# Minibinder mutations against a Kickxellaceae CoA-binding domain-containing protein

The target is a CoA-binding domain-containing protein from Kickxellaceae.

Target sequence: MAAGNSSFFASKAFAVVGASANKAKYGNKVLCWYLDKGLPVTPVNPTAHEIEGLPCVKSLAELCSDANDAPAKMRQTSVSVIMPPHVSEQILRQAAALGIGHLWFQPGSEPDRLNALATELGVSVTGGGPCILVHGQSLLDQARL

Starting binder sequence: DDEFFNDEEFDDSPKTKKYLKLAKKYYKKYKKDPKKKDDLFPLFFSIKNGGYSSAEVLIKELQ

Predicted structure:
């Protein structure tokens, strides 16, 4: 157990990369999962202005517009990723540069060599099996103990 | 028409065809089951992205 790393749900804010307005899509279901649990979440989508009543940002960098606050806010932000693996690698590198606290790559999204890459970049990650739609409630409950 | 998946999103490789056939079977069986339907999203997404090891695990959970 890495006591110095925040658990995914210990963060103060959440974001969904790959969020979708289409209610039949994986990225919509993950966004709605956060809404149903009452967790503060921002959809990240390069073209949509709003998804499920939430304003979108176009990229992870836009999660904090105040450069003085960005390091602290990013460290306390956890990100769900629903993207093809090659895009997910780009997201992981961007998140590392921003100081994002934890990324959860949904099954099918994991970049190649996820754990090795995350170690090289110094980023906390979840991937290789857990799905927030299936396992998220139990992990959230564990974090609240 | 809110399609859960689009056939054009998948390549023609033998492995993709194999897993997609199974995934479609379980989609038809479980699309109205709220607990099992949640497993379908990562299943189709994994197949789309060539994550066959993940797809195999997810199919076992649906059986």
């Amino acid at each position: 157990m890495a006591a110095g790393n925040s658990s995914f749900f210990a963060s103060k804010a959440f974001a969904v990369v790959g969020a979708s307005a289409n209610k039949a899509k994986y990225g919509n279901k993950v966004l709605c999962w956060y809404l149903d649990k009452g967790l503060p979440v921002t959809p990240v989508n390069p073209t949509a202005h709003e998804i499920e009543g939430l304003p979108c940002v176009k990229s992870l960098a836009e999660l904090c517009s105040d450069a003085n606050d960005a390091p602290a806010k990013m460290r306390q932000t956890s990100v769900s990723v629903i993207m093809p693996p090659h895009v997910s690698e780009q997201i992981l590198r961007q998140a590392a540069a921003l100081g994002i606290g934890h990324l959860w790559f949904q099954p099918g999204s994991e970049p190649d060599r996820l754990n090795a890459l995350a170690t090289e970049l110094g980023v906390s990650v979840t991937g290789g099996g857990p799905c927030i739609l299936v396992h998220g409630q139990s992990l959230l409950d564990q974090a609240r103990l | 028409d809110d399609e859960f998946f689009n056939d054009e999103e998948f390549d023609d490789s033998p492995k993709t065809k194999k897993y997609l056939k199974l995934a479609k079977k379980y989609y038809k069986k479980y699309k109205k089951d709220p607990k099992k339907k949640d497993d379908l999203f990562p299943l189709f997404f994994s197949i789309k992205n060539g994550g066959y090891s993940s797809a195999e695990v997810l199919i076992k959970e649906l059986q």

Every structure and outcome here is predicted by computation, and none is measured in an experiment.

## Leucine at 39, lysine at 51

With leucine in place of Asp39 and lysine in place of Gly51 in the binder, predicted affinity increases greatly. Leu39, on helix 2, rests against target Val134, which the aspartate only grazed. Where the loop glycine had no steady partner, Lys51 lies along target Pro85, Gly108 and Glu110, hydrogen-bonds to the Glu110 backbone and forms a salt bridge with Asp112. Either mutation could explain the gain, and both carry forward.

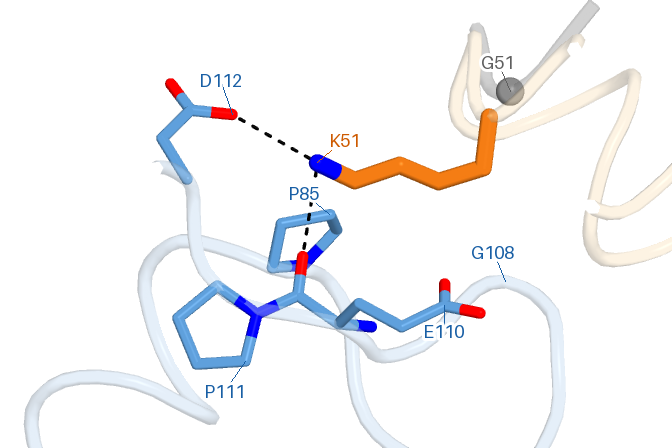
Lysine (orange) in place of Gly51 (gray), with target Pro85, Glu110 and Asp112 in blue. Each close-up shows one of several predicted models, with close polar atoms joined by dashes; the text counts only contacts that most of the models share.

## Phenylalanine at 39, isoleucine at 42

Phenylalanine in place of Leu39 with isoleucine in place of Pro42 is predicted to be very damaging. Phe39 still meets target Val134. Ile42 keeps the proline's contacts with target Tyr26 and Pro107 but loses Cys131. The bulkier pair may seat helix 2 less snugly.

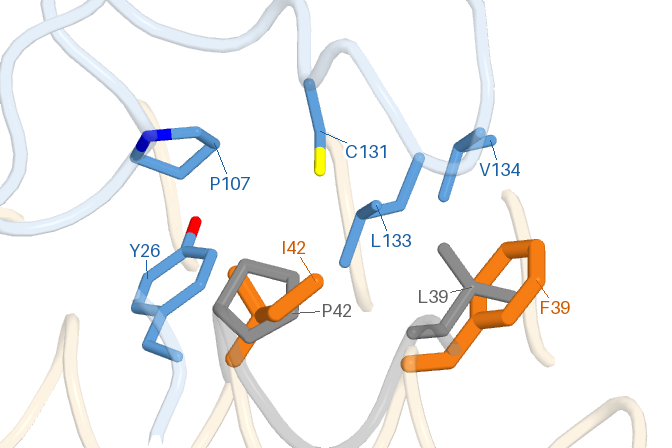
Isoleucine in place of Pro42 and phenylalanine in place of Leu39, near target Tyr26, Cys131 and Val134.

## Alanine at 42, arginine at 51

A design with alanine in place of Pro42 and arginine in place of Lys51 scores far below the best design so far. Its placement is too uncertain to read contacts from. Losing the proline ring between target Tyr26, Pro107 and Cys131 is one possible cause.

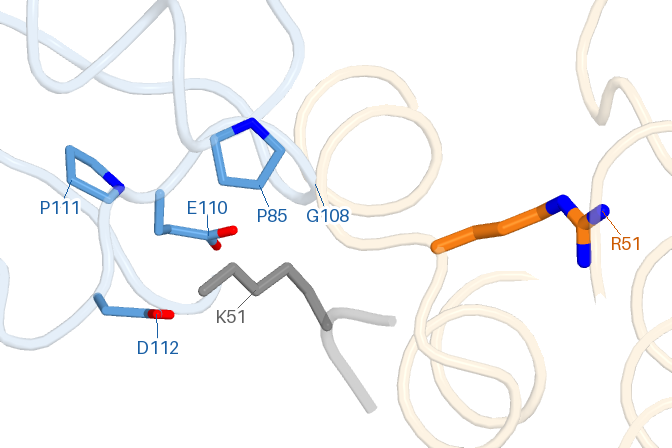
Arginine in place of Lys51, laid onto the earlier pose beside target Glu110 and Asp112.

## Glutamate at 41

Glutamate in place of Phe41 improves the modelled interface. The ring lay against target Lys25, Tyr26, Lys29 and Leu133. The glutamate keeps Tyr26 and Lys29, adding a hydrogen bond to the former's backbone and a salt bridge to the latter. An acid appears to suit this lysine-rich patch, and Glu41 is kept.

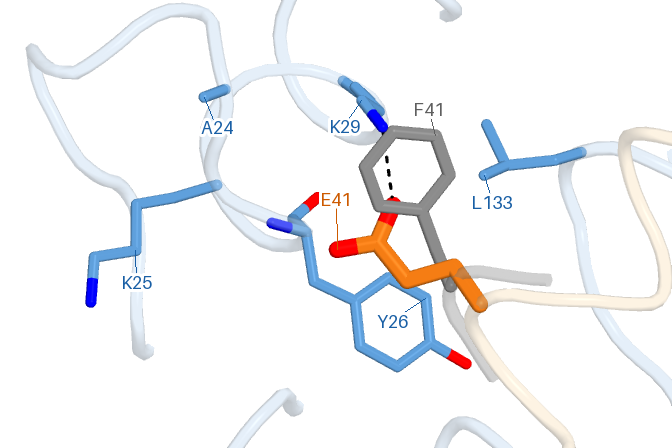
Glutamate in place of Phe41, facing target Lys25, Tyr26 and Lys29.

## Phenylalanine at 41, aspartate at 46

The predicted effect of phenylalanine in place of Glu41 and aspartate in place of Ser46 is strongly negative, leaving no reliable binding mode. The binder docked with Phe41 before, which points to Asp46. Ser46 hydrogen-bonds to the backbone of target Pro107 and Gly108, where a larger, charged group probably fits poorly.

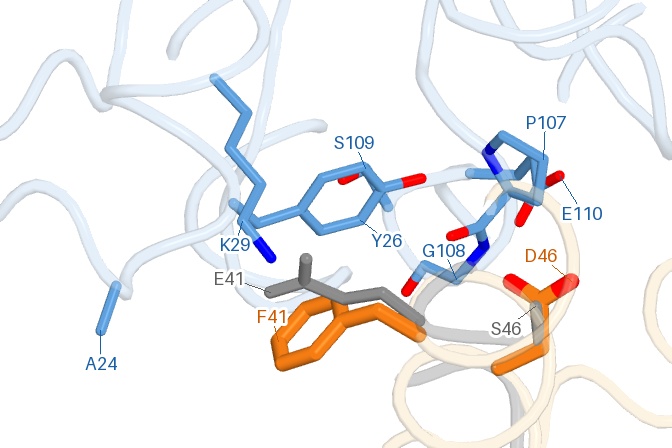
Phenylalanine in place of Glu41 and aspartate in place of Ser46, laid onto the earlier pose near target Lys29, Pro107 and Gly108.

## Proline at 38, glutamate at 58

With proline in place of Asp38 and glutamate in place of Leu58, predicted affinity decreases sharply and the binder's position becomes uncertain. Asp38 only brushes target Leu133 and Val134, whereas Leu58, on helix 3, covers target Pro107. A charge against that nonpolar ring seems the likelier problem.

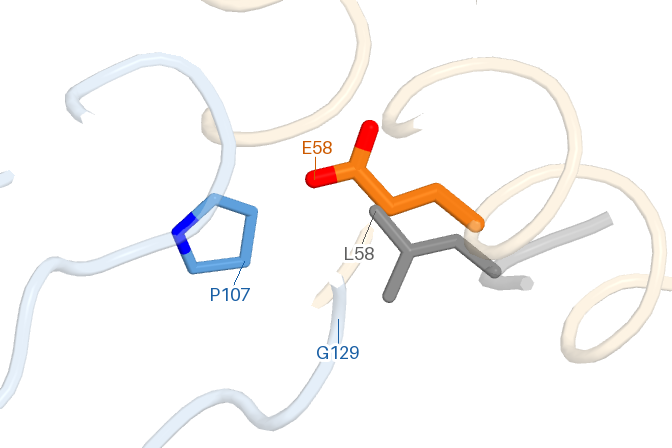
Glutamate in place of Leu58, near target Pro107 and Gly129.

## Serine at 39, phenylalanine at 61

Serine in place of Leu39 with phenylalanine in place of Glu61 is predicted to be tolerated, without gain. Ser39 nearly loses target Val134, while Phe61 reaches it and gives up the glutamate's hydrogen bond to target His135. The mutations may offset each other, and neither is kept.

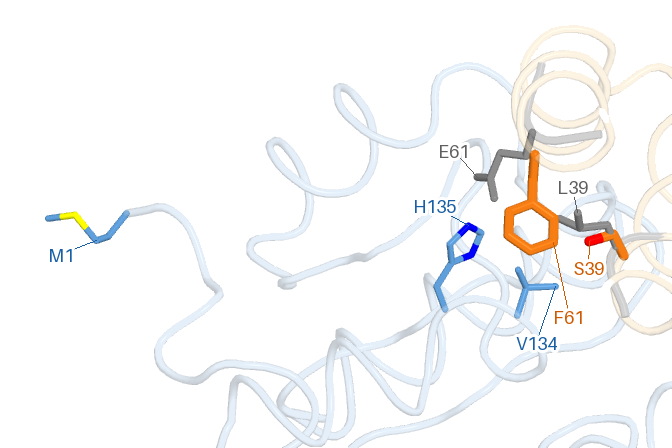
Phenylalanine in place of Glu61 and serine in place of Leu39, around target Val134 and His135.

## Histidine at 49

Histidine in place of Asn49 leaves predicted affinity about unchanged. The asparagine touches target Pro85 and hydrogen-bonds to the Gly108 backbone. Histidine loses the bond but spans target Pro84 and Pro85, apparently an even trade, so Asn49 stays.

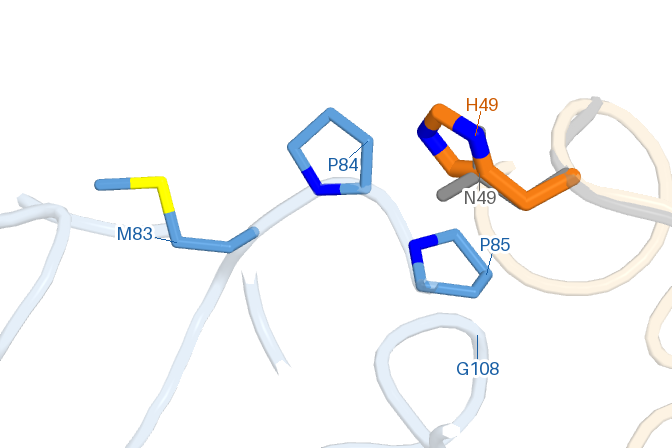
Histidine in place of Asn49, beside target Pro84, Pro85 and Gly108.

## Isoleucine at 51

Isoleucine in place of Lys51 scores about level with the best design so far. It retains target Pro85 and Gly108 but drops the bonds to Glu110 and Asp112, suggesting that these polar links are dispensable. Lys51 remains.

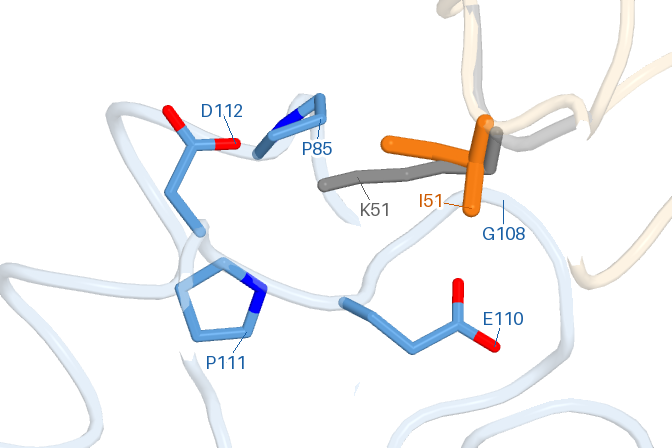
Isoleucine in place of Lys51, with target Pro85, Gly108 and Asp112.

## Arginine at 51

The predicted effect of arginine in place of Lys51 is neutral, and it is not adopted. Arginine reproduces the lysine's contacts, including the salt bridge to target Asp112. This makes Ala42 the probable cause of the earlier loss when the two were paired.

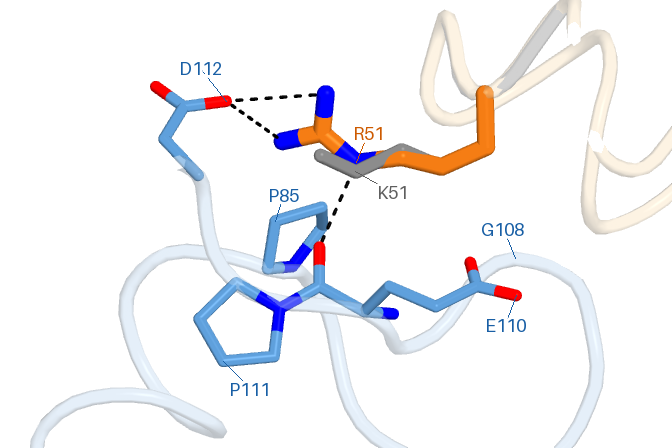
Arginine in place of Lys51, with target Pro85, Glu110 and Asp112.

## Phenylalanine at 49

With phenylalanine in place of Asn49, the modelled interface holds steady. Like histidine, this ring covers target Pro84 and Pro85, which may compensate for the lost hydrogen bond to Gly108. Asn49 again stays.

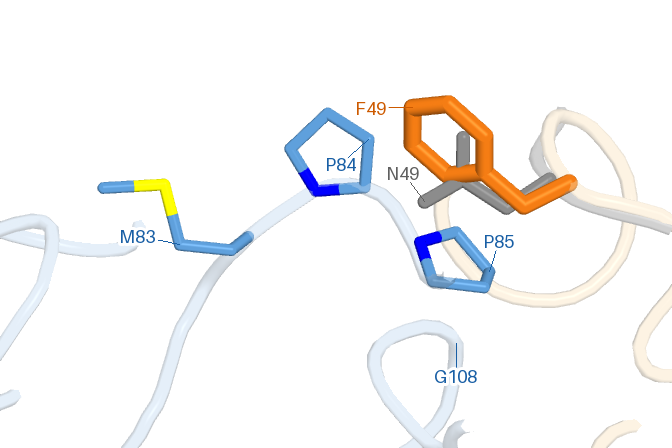
Phenylalanine in place of Asn49, near target Pro84 and Pro85.

## Isoleucine at 45

Predicted affinity decreases with isoleucine in place of Phe45. The aromatic ring reaches target Tyr26, Ile82, Gly108 and Ser109, while isoleucine meets only Gly108 and seems too short for the space. Binder Glu41 also loses its salt bridge to target Lys29, which pairs with binder Asp38 instead.

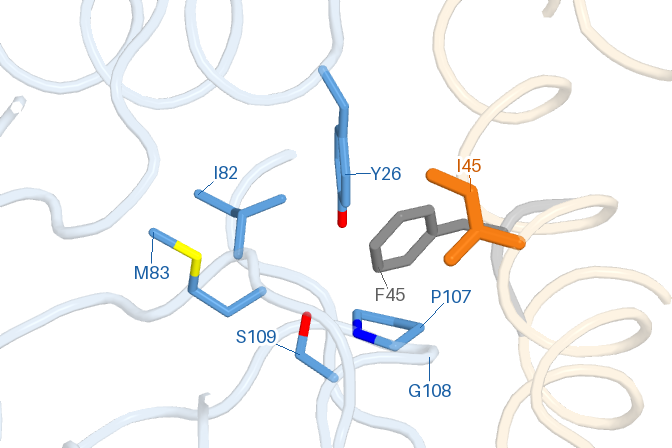
Isoleucine in place of Phe45, among target Tyr26, Ile82, Gly108 and Ser109.

## Proline at 38, isoleucine at 39

Proline in place of Asp38 with isoleucine in place of Leu39 is predicted to be advantageous, and both carry forward. The contacts do not explain the gain: position 38 still skims target Leu133 and Val134, and position 39 still leans on Val134. Since Pro38 is acceptable here, Glu58 probably caused the earlier loss.

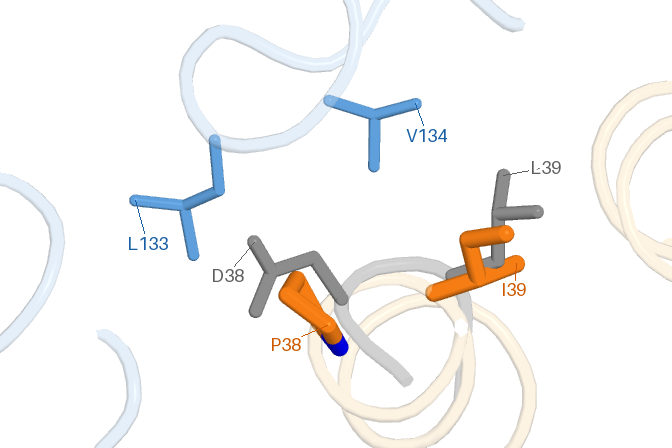
Proline in place of Asp38 and isoleucine in place of Leu39, beside target Leu133 and Val134.

## Tyrosine at 42, arginine at 45

With tyrosine in place of Pro42 and arginine in place of Phe45, the modelled interface deteriorates severely. Tyr42 keeps the proline's partners and adds target Gln106. Arg45 hydrogen-bonds to target Ser109 and the Met83 backbone but leaves Tyr26 and Ile82. Lost nonpolar contact, crowding by the tyrosine or both may be responsible.

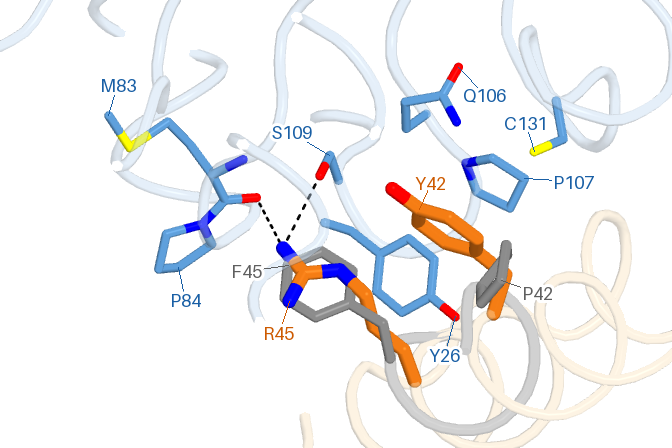
Arginine in place of Phe45 and tyrosine in place of Pro42, with target Tyr26, Met83, Gln106 and Ser109.

## Isoleucine at 45, leucine at 54

Isoleucine in place of Phe45 with leucine in place of Ser54 scores far below the best design so far and yields no dependable complex. Ile45 alone cost less in an earlier design, so Leu54 likely adds harm. Leucine lacks the hydroxyl of Ser54, which sits against target Pro107 and hydrogen-bonds to Glu110 and the Gly129 backbone.

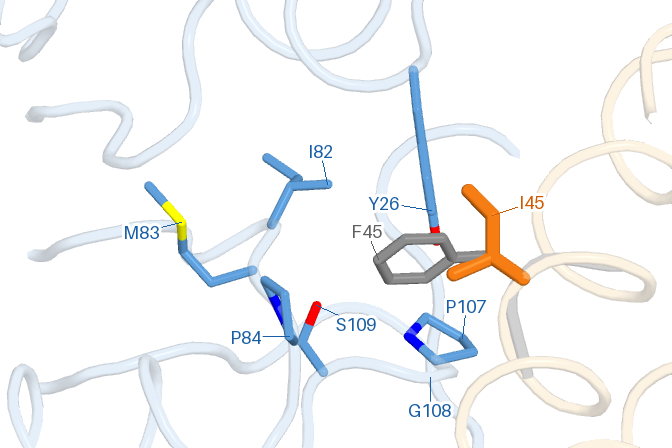
Isoleucine in place of Phe45, laid onto the earlier pose near target Tyr26, Ile82 and Gly108.

## Glycine at 49 and 51

Glycine in place of both Asn49 and Lys51 is predicted to be highly damaging, and the binder cannot be placed with confidence. Each position accepts other side chains, but removing both presumably uncovers target Pro85 and Gly108. It may also loosen the binder where helix 2 meets the loop.

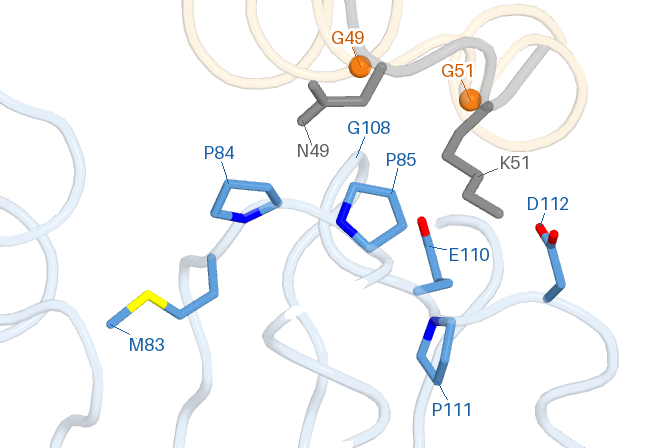
Glycine in place of Lys51 and Asn49, near target Pro85, Gly108 and Asp112.

## Threonine at 46, methionine at 54

Threonine in place of Ser46 and methionine in place of Ser54 together decrease predicted affinity greatly. Thr46 touches target Pro107 and Gly108, and Met54 touches target Gly128 and Gly129, but the serines' hydrogen bonds disappear. Binder Val57, Leu58 and Glu61 also lose their contacts, suggesting that the added bulk lifts helix 3 away.

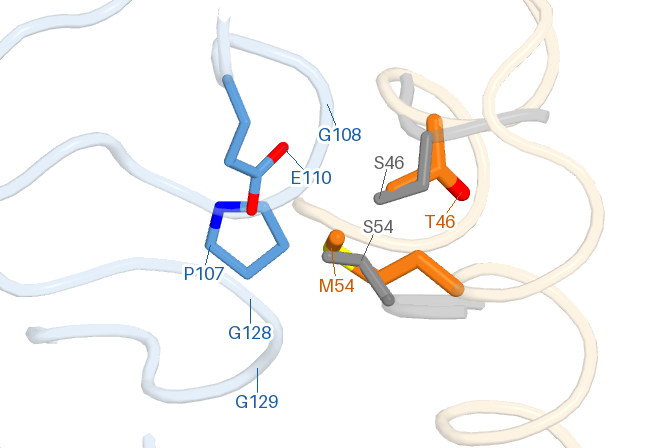
Methionine in place of Ser54 and threonine in place of Ser46, with target Pro107, Gly108 and Gly129.

## What this target wants from a binder

The best design overall carries Pro38, Ile39, Glu41 and Lys51. It scores far above the start, with a confidently predicted interface.

Final binder sequence: DDEFFNDEEFDDSPKTKKYLKLAKKYYKKYKKDPKKKPILEPLFFSIKNGKYSSAEVLIKELQ

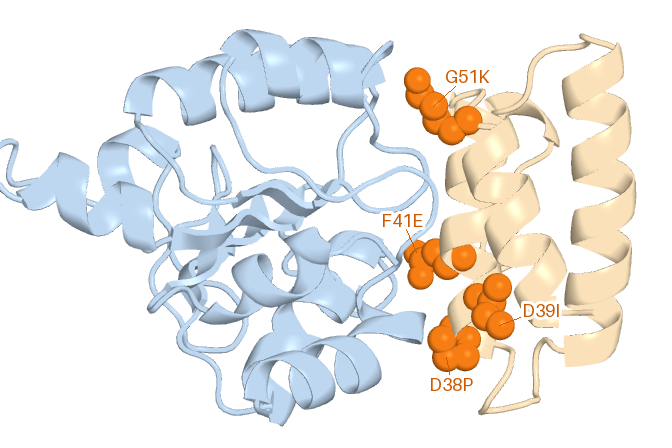
The final complex, with the target pale blue, the binder pale orange and side chains that differ from the start as orange spheres.

At the centre, the predictions favor a compact Pro42 against target Tyr26, Pro107 and Cys131, and an aromatic Phe45 reaching target Tyr26 and Ile82. Around target Pro107 they favor small, hydrogen-bonding serines at binder positions 46 and 54 and a nonpolar Leu58. The evidence for positions 42, 54 and 58 comes only from paired mutations.

At the edges, they favor an acid at 41 facing target Lys29, and Pro38 together with an aliphatic residue at 39 near target Val134. Binder positions 49 and 51 are permissive when a side chain reaches target Pro85: asparagine, histidine or phenylalanine at 49, and lysine, arginine or isoleucine at 51.

The predictions disfavor designs that replace Pro42 or Phe45, enlarge the serines, put an acid at 46 or 58, or reduce both 49 and 51 to glycine.